# Designing a nanobody against a TIGR04255 family protein

The target is a TIGR04255 family protein from Betaproteobacteria.

Target sequence: MQKKTIKFQAVLFGTFNFPADPDTTFKLMTIFAPLGFMPQVMNVQDPIAGLTSQRLGLTKGSEMQIQFSPDRIDFTAPMPSMDIDIFLNDVVDYVGKLERGSLQFNRVALVIDALFEELSQTESEALRGKLLPQSGINSVEWVARWVTPLSIHNEQYNACFEAVTATGLMMIINGRMHPLSGIKTMHDVSTTPSNTAHRFNVDNLQETLYGISKIILDRDNIF

Starting nanobody, numbered sequentially along the chain: QVQLVESGGGLVQAGDSLTLSCAASGRTFSTYAMGWFRQHPGKEREFVASITSNGGLAYYADSVKGRFTISRDDVKNMVYLQMNSLKPEDTAVYYCAADGDRYGPFLFPPPDYWGQGTQVTVSS

The two are predicted to dock like this:
Amino acid sequence: MQKKTIKFQAVLFGTFNFPADPDTTFKLMTIFAPLGFMPQVMNVQDPIAGLTSQRLGLTKGSEMQIQFSPDRIDFTAPMPSMDIDIFLNDVVDYVGKLERGSLQFNRVALVIDALFEELSQTESEALRGKLLPQSGINSVEWVARWVTPLSIHNEQYNACFEAVTATGLMMIINGRMHPLSGIKTMHDVSTTPSNTAHRFNVDNLQETLYGISKIILDRDNIF
Amino acid sequence: QVQLVESGGGLVQAGDSLTLSCAASGRTFSTYAMGWFRQHPGKEREFVASITSNGGLAYYADSVKGRFTISRDDVKNMVYLQMNSLKPEDTAVYYCAADGDRYGPFLFPPPDYWGQGTQVTVSS
């Protein structure tokens, strides 16, 4: 059995002003181009209202992506080659460079996806038995999902965990699709949406993200 | 078994319209972002369009904006790509994909689930 991390993602929720216009793009690229980022523009449509707009993003090869929206900023490392600590340090560094470190926001989330590969049938059933009621039925496909409320230093969180058989999943390796087997896990720990105070900033973000990451890492000791 | 199955591809003339469909089975995808990617002959797979689960937002590559429209029907567990004003440059294998990113836009590979693809060929 092998565990492979397949995504790190940090999300800030708030009110942000990074429109996809030339002035905003120039200011961001002055800061982020030396770090290896290139700009990306995505076209966005509200299918109900028919309204169209553009969203600005920054892409550092296949290593890191930053996506700007009016209500959120996403930092995503797909198929990460770095440890979680490096990812979190990079996120805090990037937030400190945005608007000269003056951003304030009201929610934080951390998402970690992993794939457990090369499971024997015995290993798969043992993992299922830890996560779901055992019925004596040999299952070939299953899902376990729950949300646990948590409190960390008087901050309220929802910790979502999901484990699913990897049947139907595909991975792109060197431009080729590969069918997968095994168990995919997702941890998604976020502050609750009920507290809308813009209480987070670059000065407390590191402690917040590390607190969340420790909870996720402790849960990864399922076996 | 979870599956995404594309249909509606074929051979058309430049300027024509075509609708691609993606039937999802084996589970409900209402909480998933859904999207389309394409692969031109001899090139890497590229993003075409995606649609968020409950935000109702759709995202498009520059090369298709204003011509392509993505939509979803969560009751039927279907995703559609309406392709108008087709060009020879749109010739590719088109793939349906699903991503369990509940908070973010469906913008970057790798999505969790992929279909087998459907060929679209646009002749001059």

All structures and effects on binding here are a model's predictions, not measurements.

## CDR3 and the target's strands

Is the binder mutation set Asp101Glu/Tyr103Phe/Phe108Ile predicted to help engage the target? Yes, and it becomes the baseline. Asp101 sat near the target's like-charged Asp74, while the longer Glu101 forms a salt bridge with target Arg145, though it nears Asp188. Phe103 gives up tyrosine's hydrogen bond to target Asp188. Position 108 shifts its packing from target Gln40, Gln65 and Gln67 to Ser62 and Pro78, and its backbone now hydrogen-bonds to Gln65. No single mutation can claim the gain.

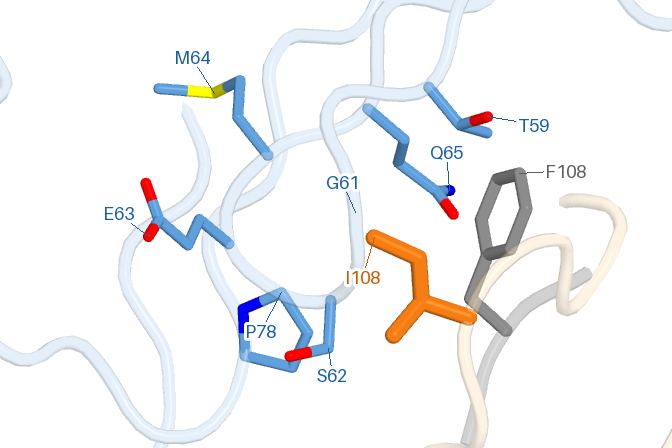
Phe108Ile, with the old side chain gray, the new one orange and target residues, including Ser62, Gln65 and Pro78, blue. Here and below, any dashes link polar atoms that lie close in one sampled model; a bond that most other predictions lack is treated as absent in the text.

If we swap in Gly55Ser/Gly100His/Pro105Lys, does the binder hold on any differently? Yes, its predicted hold is far weaker, with no reliable placement on the target. Both glycines only grazed the surface, but Pro105 packed against target Gln67 and made a backbone hydrogen bond to it. Losing proline's rigidity may unsettle the loop.

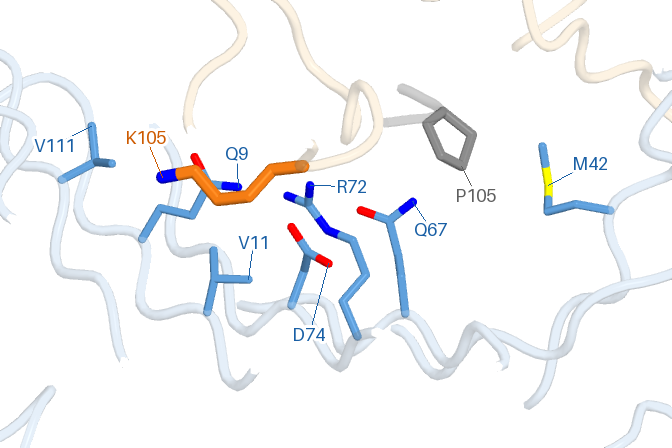
Pro105Lys laid onto the baseline pose, near target Met42, Gln67 and Arg72.

Is Ala58Thr/Arg102Glu/Phe103Tyr/Leu107Asp tolerated without loss of affinity? No, predicted affinity falls sharply. Arg102 formed a salt bridge with target Asp188, which glutamate would probably repel. Leu107 lay against target Gln40, Met42 and Thr59, where burying a charged aspartate is likely costly.

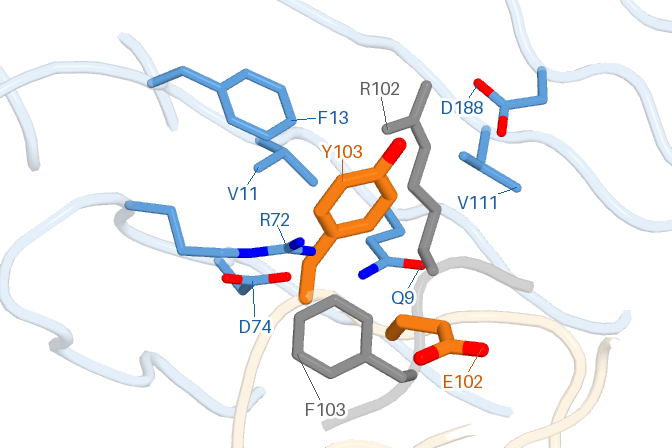
Phe103Tyr and Arg102Glu laid onto the baseline pose, near target Arg72, Val111 and Asp188.

## Around CDR2 and the far end of CDR3

Relative to the baseline, would Leu57Asn/Pro110Phe be expected to raise or lower binding? Lower it, and by a lot. Leu57 rested on target Val44 and Asp46, packing that polar asparagine may not keep. Pro110 had no lasting contact, so any effect there might come through loop shape.

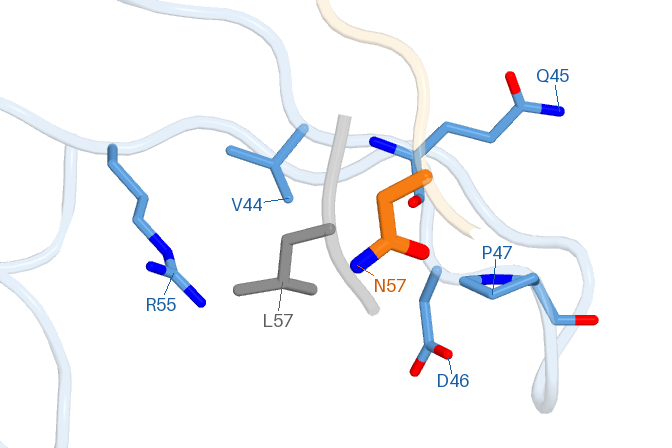
Leu57Asn beside target Val44, Gln45 and Asp46.

Can Phe29Pro/Pro109Ser be regarded as beneficial? No, it is predicted to be highly detrimental. Phe29 made no consistent contact and Pro109 only brushed target Pro78, so contacts explain little. Adding one proline and removing another may alter the loop backbones.

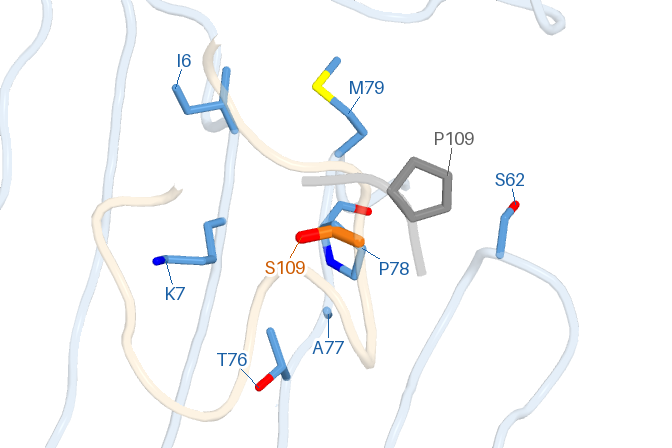
Pro109Ser laid onto the baseline pose, near target Pro78 and Met79.

Does swapping in Ile108Phe/Pro109Ser change the binder's hold? Yes, the modelled hold weakens greatly. Ile108 fitted against target Ser62 and Pro78, where the original phenylalanine may now be too bulky. However, this design shares Pro109Ser with the previous one, so the missing proline is also a suspect.

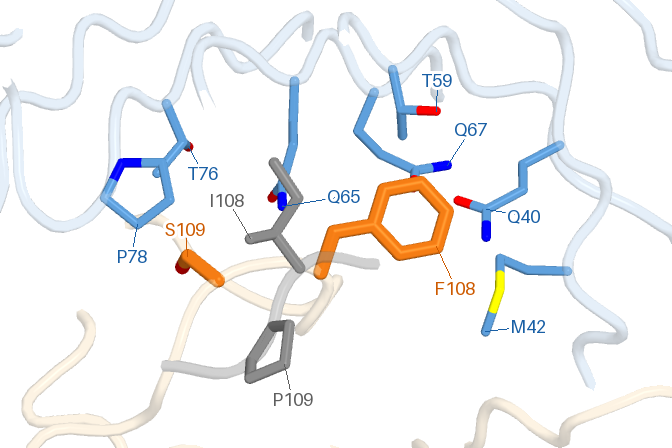
Ile108Phe and Pro109Ser with target Thr59, Gln65 and Pro78.

Can the binder take Gly55Lys/Ile108Val without losing affinity? No, computed affinity drops steeply. Valine is a carbon smaller than isoleucine and may fill the space by target Ser62 and Pro78 less well. Gly55 scarcely met target Pro47, but lysine could disturb that CDR2 turn.

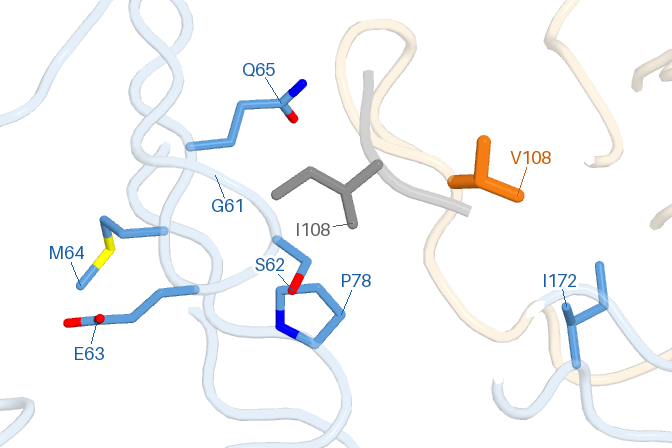
Ile108Val beside target Ser62, Gln65 and Pro78.

Should we expect Gly55Glu/Ala58Lys/Glu101Phe/Asp112Ala to raise or lower binding? Raise it, most likely, and this design is the new baseline. Asp112 had a salt bridge with target Lys184 but sat near the target's Asp113. Ala112 sheds both attraction and repulsion, and gains a backbone hydrogen bond with target Met170.

Meanwhile, Phe101 loses the bridge to target Arg145, escapes the like charge of Asp188 and finds no stable partner. Binder positions 55 and 58 keep their contacts. Less crowding of negative charges is a plausible explanation, though none of the mutations is tested alone.

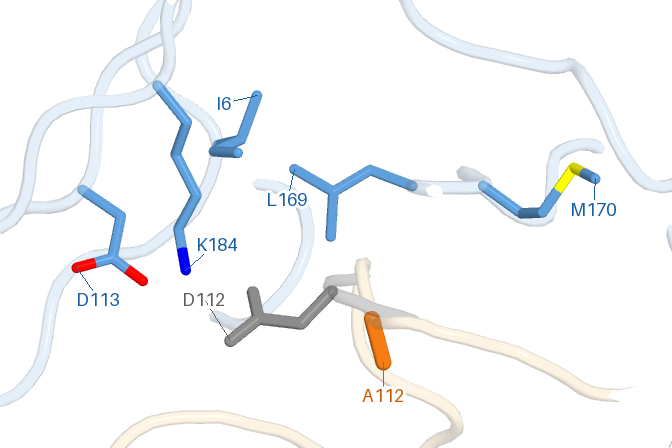
Asp112Ala among target Asp113, Met170 and Lys184.

## CDR1 and the length of CDR3

Does Arg27His/Tyr32Leu/Tyr113Glu benefit engagement of the target? No, predicted binding is far worse. The two CDR1 residues had little contact, whereas Tyr113 lay against target Gly168 and Leu169. A charged glutamate is probably a poor substitute for a ring on that nonpolar patch.

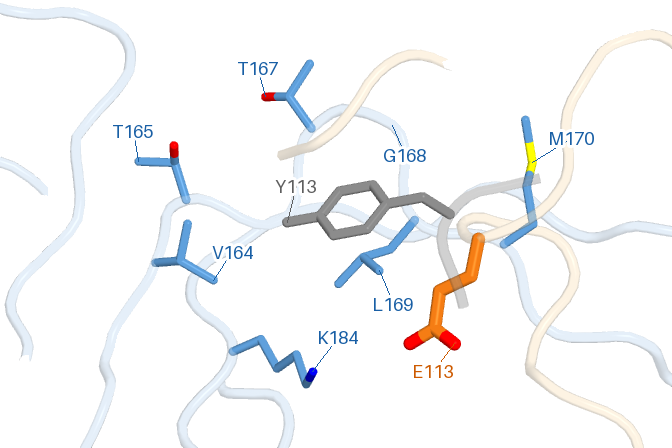
Tyr113Glu laid onto the baseline pose, near target Gly168 and Leu169.

With Glu55Gly/Phe103Tyr swapped in, does the binder hold on differently? Not really: predicted binding is about the same, and the baseline stays. Phe103 only skimmed the target, while Tyr103 packs against target Gln9 and Val111 and hydrogen-bonds to Asp188. Position 55 grazes target Pro47 either way. The extra contacts bring no evident net benefit.

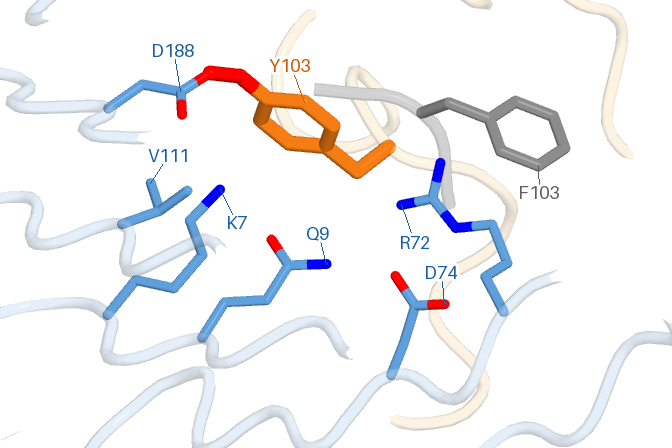
Phe103Tyr with target Gln9, Val111 and Asp188.

Is affinity preserved with Asp99Ile/Phe103Trp/Pro111Ile? No, a large loss is predicted. Pro111 nestled against target Ile6 and Met79, and isoleucine may change both that fit and the backbone. Asp99 and Phe103 made only light contact, although removing a charge or adding tryptophan's bulk could also matter.

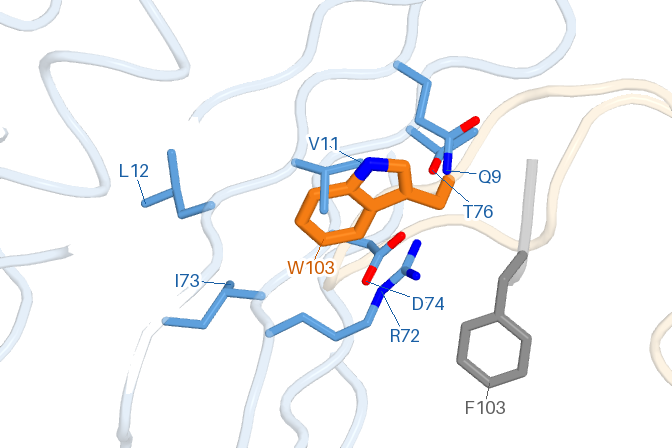
Phe103Trp laid onto the baseline pose, near target Gln9, Arg72 and Asp74.

## CDR2 and CDR3 side by side

Would Tyr59Leu/Leu107Thr/Ile108Thr/Pro109Asn be expected to raise or lower binding? Lower it, severely. Tyr59 covered target Val44, while Leu107 and Ile108 together covered target Met42, Thr59, Ser62, Met64, Gln65 and Pro78. Smaller, more polar threonines probably cannot replace that packing, and the binder again loses Pro109.

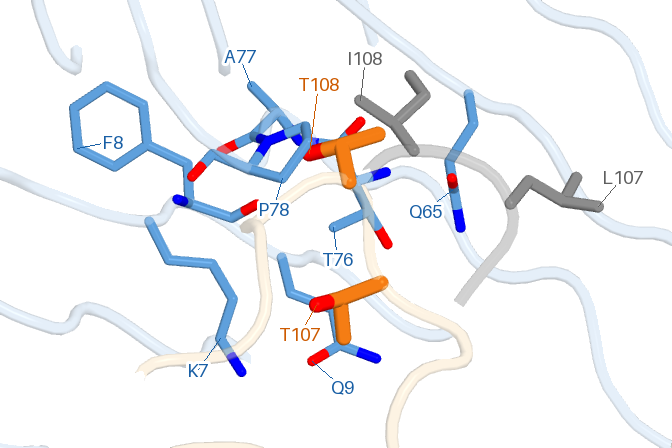
Ile108Thr and Leu107Thr laid onto the baseline pose, near target Gln65, Thr76 and Pro78.

Can Gly100Trp/Ile108Leu be counted as beneficial? Yes, predicted binding improves, and both mutations join the baseline. Gly100 had no persistent contact. Trp100 packs against target Arg145, Met186 and Asp188, hydrogen-bonds to Asp188 and reaches target Lys7 through its backbone. Leu108 keeps isoleucine's contacts and adds target Thr59. The large ring plausibly fills unused space, but either mutation could contribute.

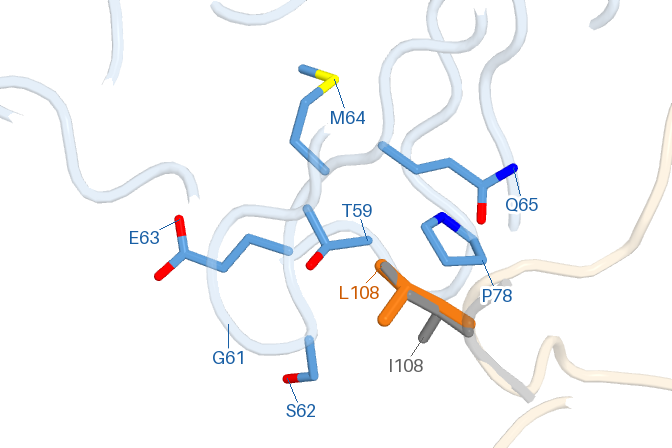
Ile108Leu among target Thr59, Ser62, Met64, Gln65 and Pro78.

If we introduce Thr31Arg/Gly56Val/Leu57Asn, does the hold change? Yes, it is predicted to be much weaker. Thr31 lay just within reach of target Arg145, which could repel an arginine. Valine may strain the turn at Gly56, beside target Gln45 and Pro47. Leu57 packed against target Asp46, and its replacement by asparagine again accompanies a large loss.

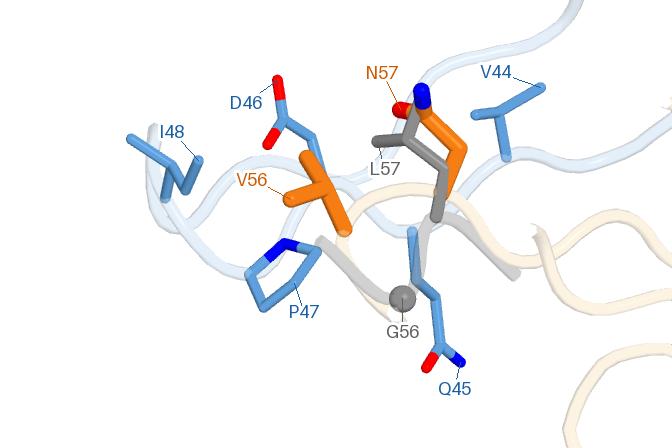
Leu57Asn and Gly56Val laid onto the baseline pose, near target Gln45, Asp46 and Pro47.

## The whole interface

The best design carries Gly55Glu/Ala58Lys/Gly100Trp/Asp101Phe/Tyr103Phe/Phe108Leu/Asp112Ala. It is predicted to bind far better than the start, with moderate confidence in the modelled interface.

Final sequence: QVQLVESGGGLVQAGDSLTLSCAASGRTFSTYAMGWFRQHPGKEREFVASITSNEGLKYYADSVKGRFTISRDDVKNMVYLQMNSLKPEDTAVYYCAADWFRFGPFLLPPPAYWGQGTQVTVSS

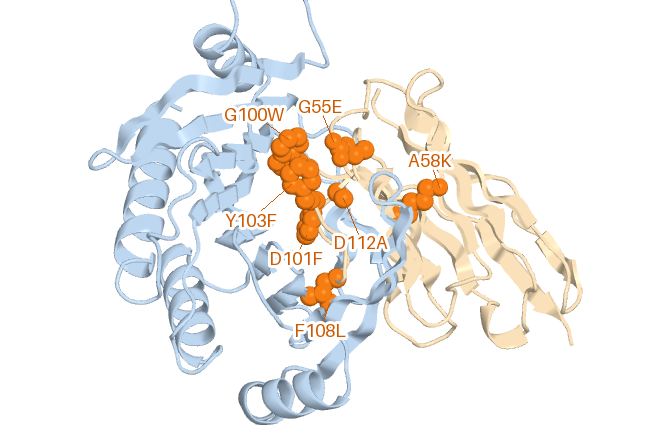
The final complex, with the target pale blue, the binder pale orange and side chains that differ from the start as orange spheres.

The predictions favor an interface carried mainly by CDR3. That means a large aromatic at binder position 100 against target Arg145 and Met186, arginine at 102 paired with target Asp188, and leucine-sized aliphatic side chains at 107 and 108 around target Gln65. Further along, the binder's small, neutral Ala112 and aromatic Tyr113 and Trp114 suit the target's nonpolar stretch around Leu169 and Met170.

On the CDR2 side, they favor keeping Leu57 and Tyr59 against target Asp46 and Val44. Binder position 58 bonds through its backbone and accepts alanine or lysine, while 103 accepts phenylalanine or tyrosine.

They argue against acidic side chains near target Asp74, Asp113 or Asp188, although binder Asp99 persists near Asp113, paired with target Lys7 and Lys184. They also disfavor polar replacements at binder positions 57, 107, 108 and 113, and removal of the CDR3 prolines. Because every design combines mutations, each of these preferences is an inference.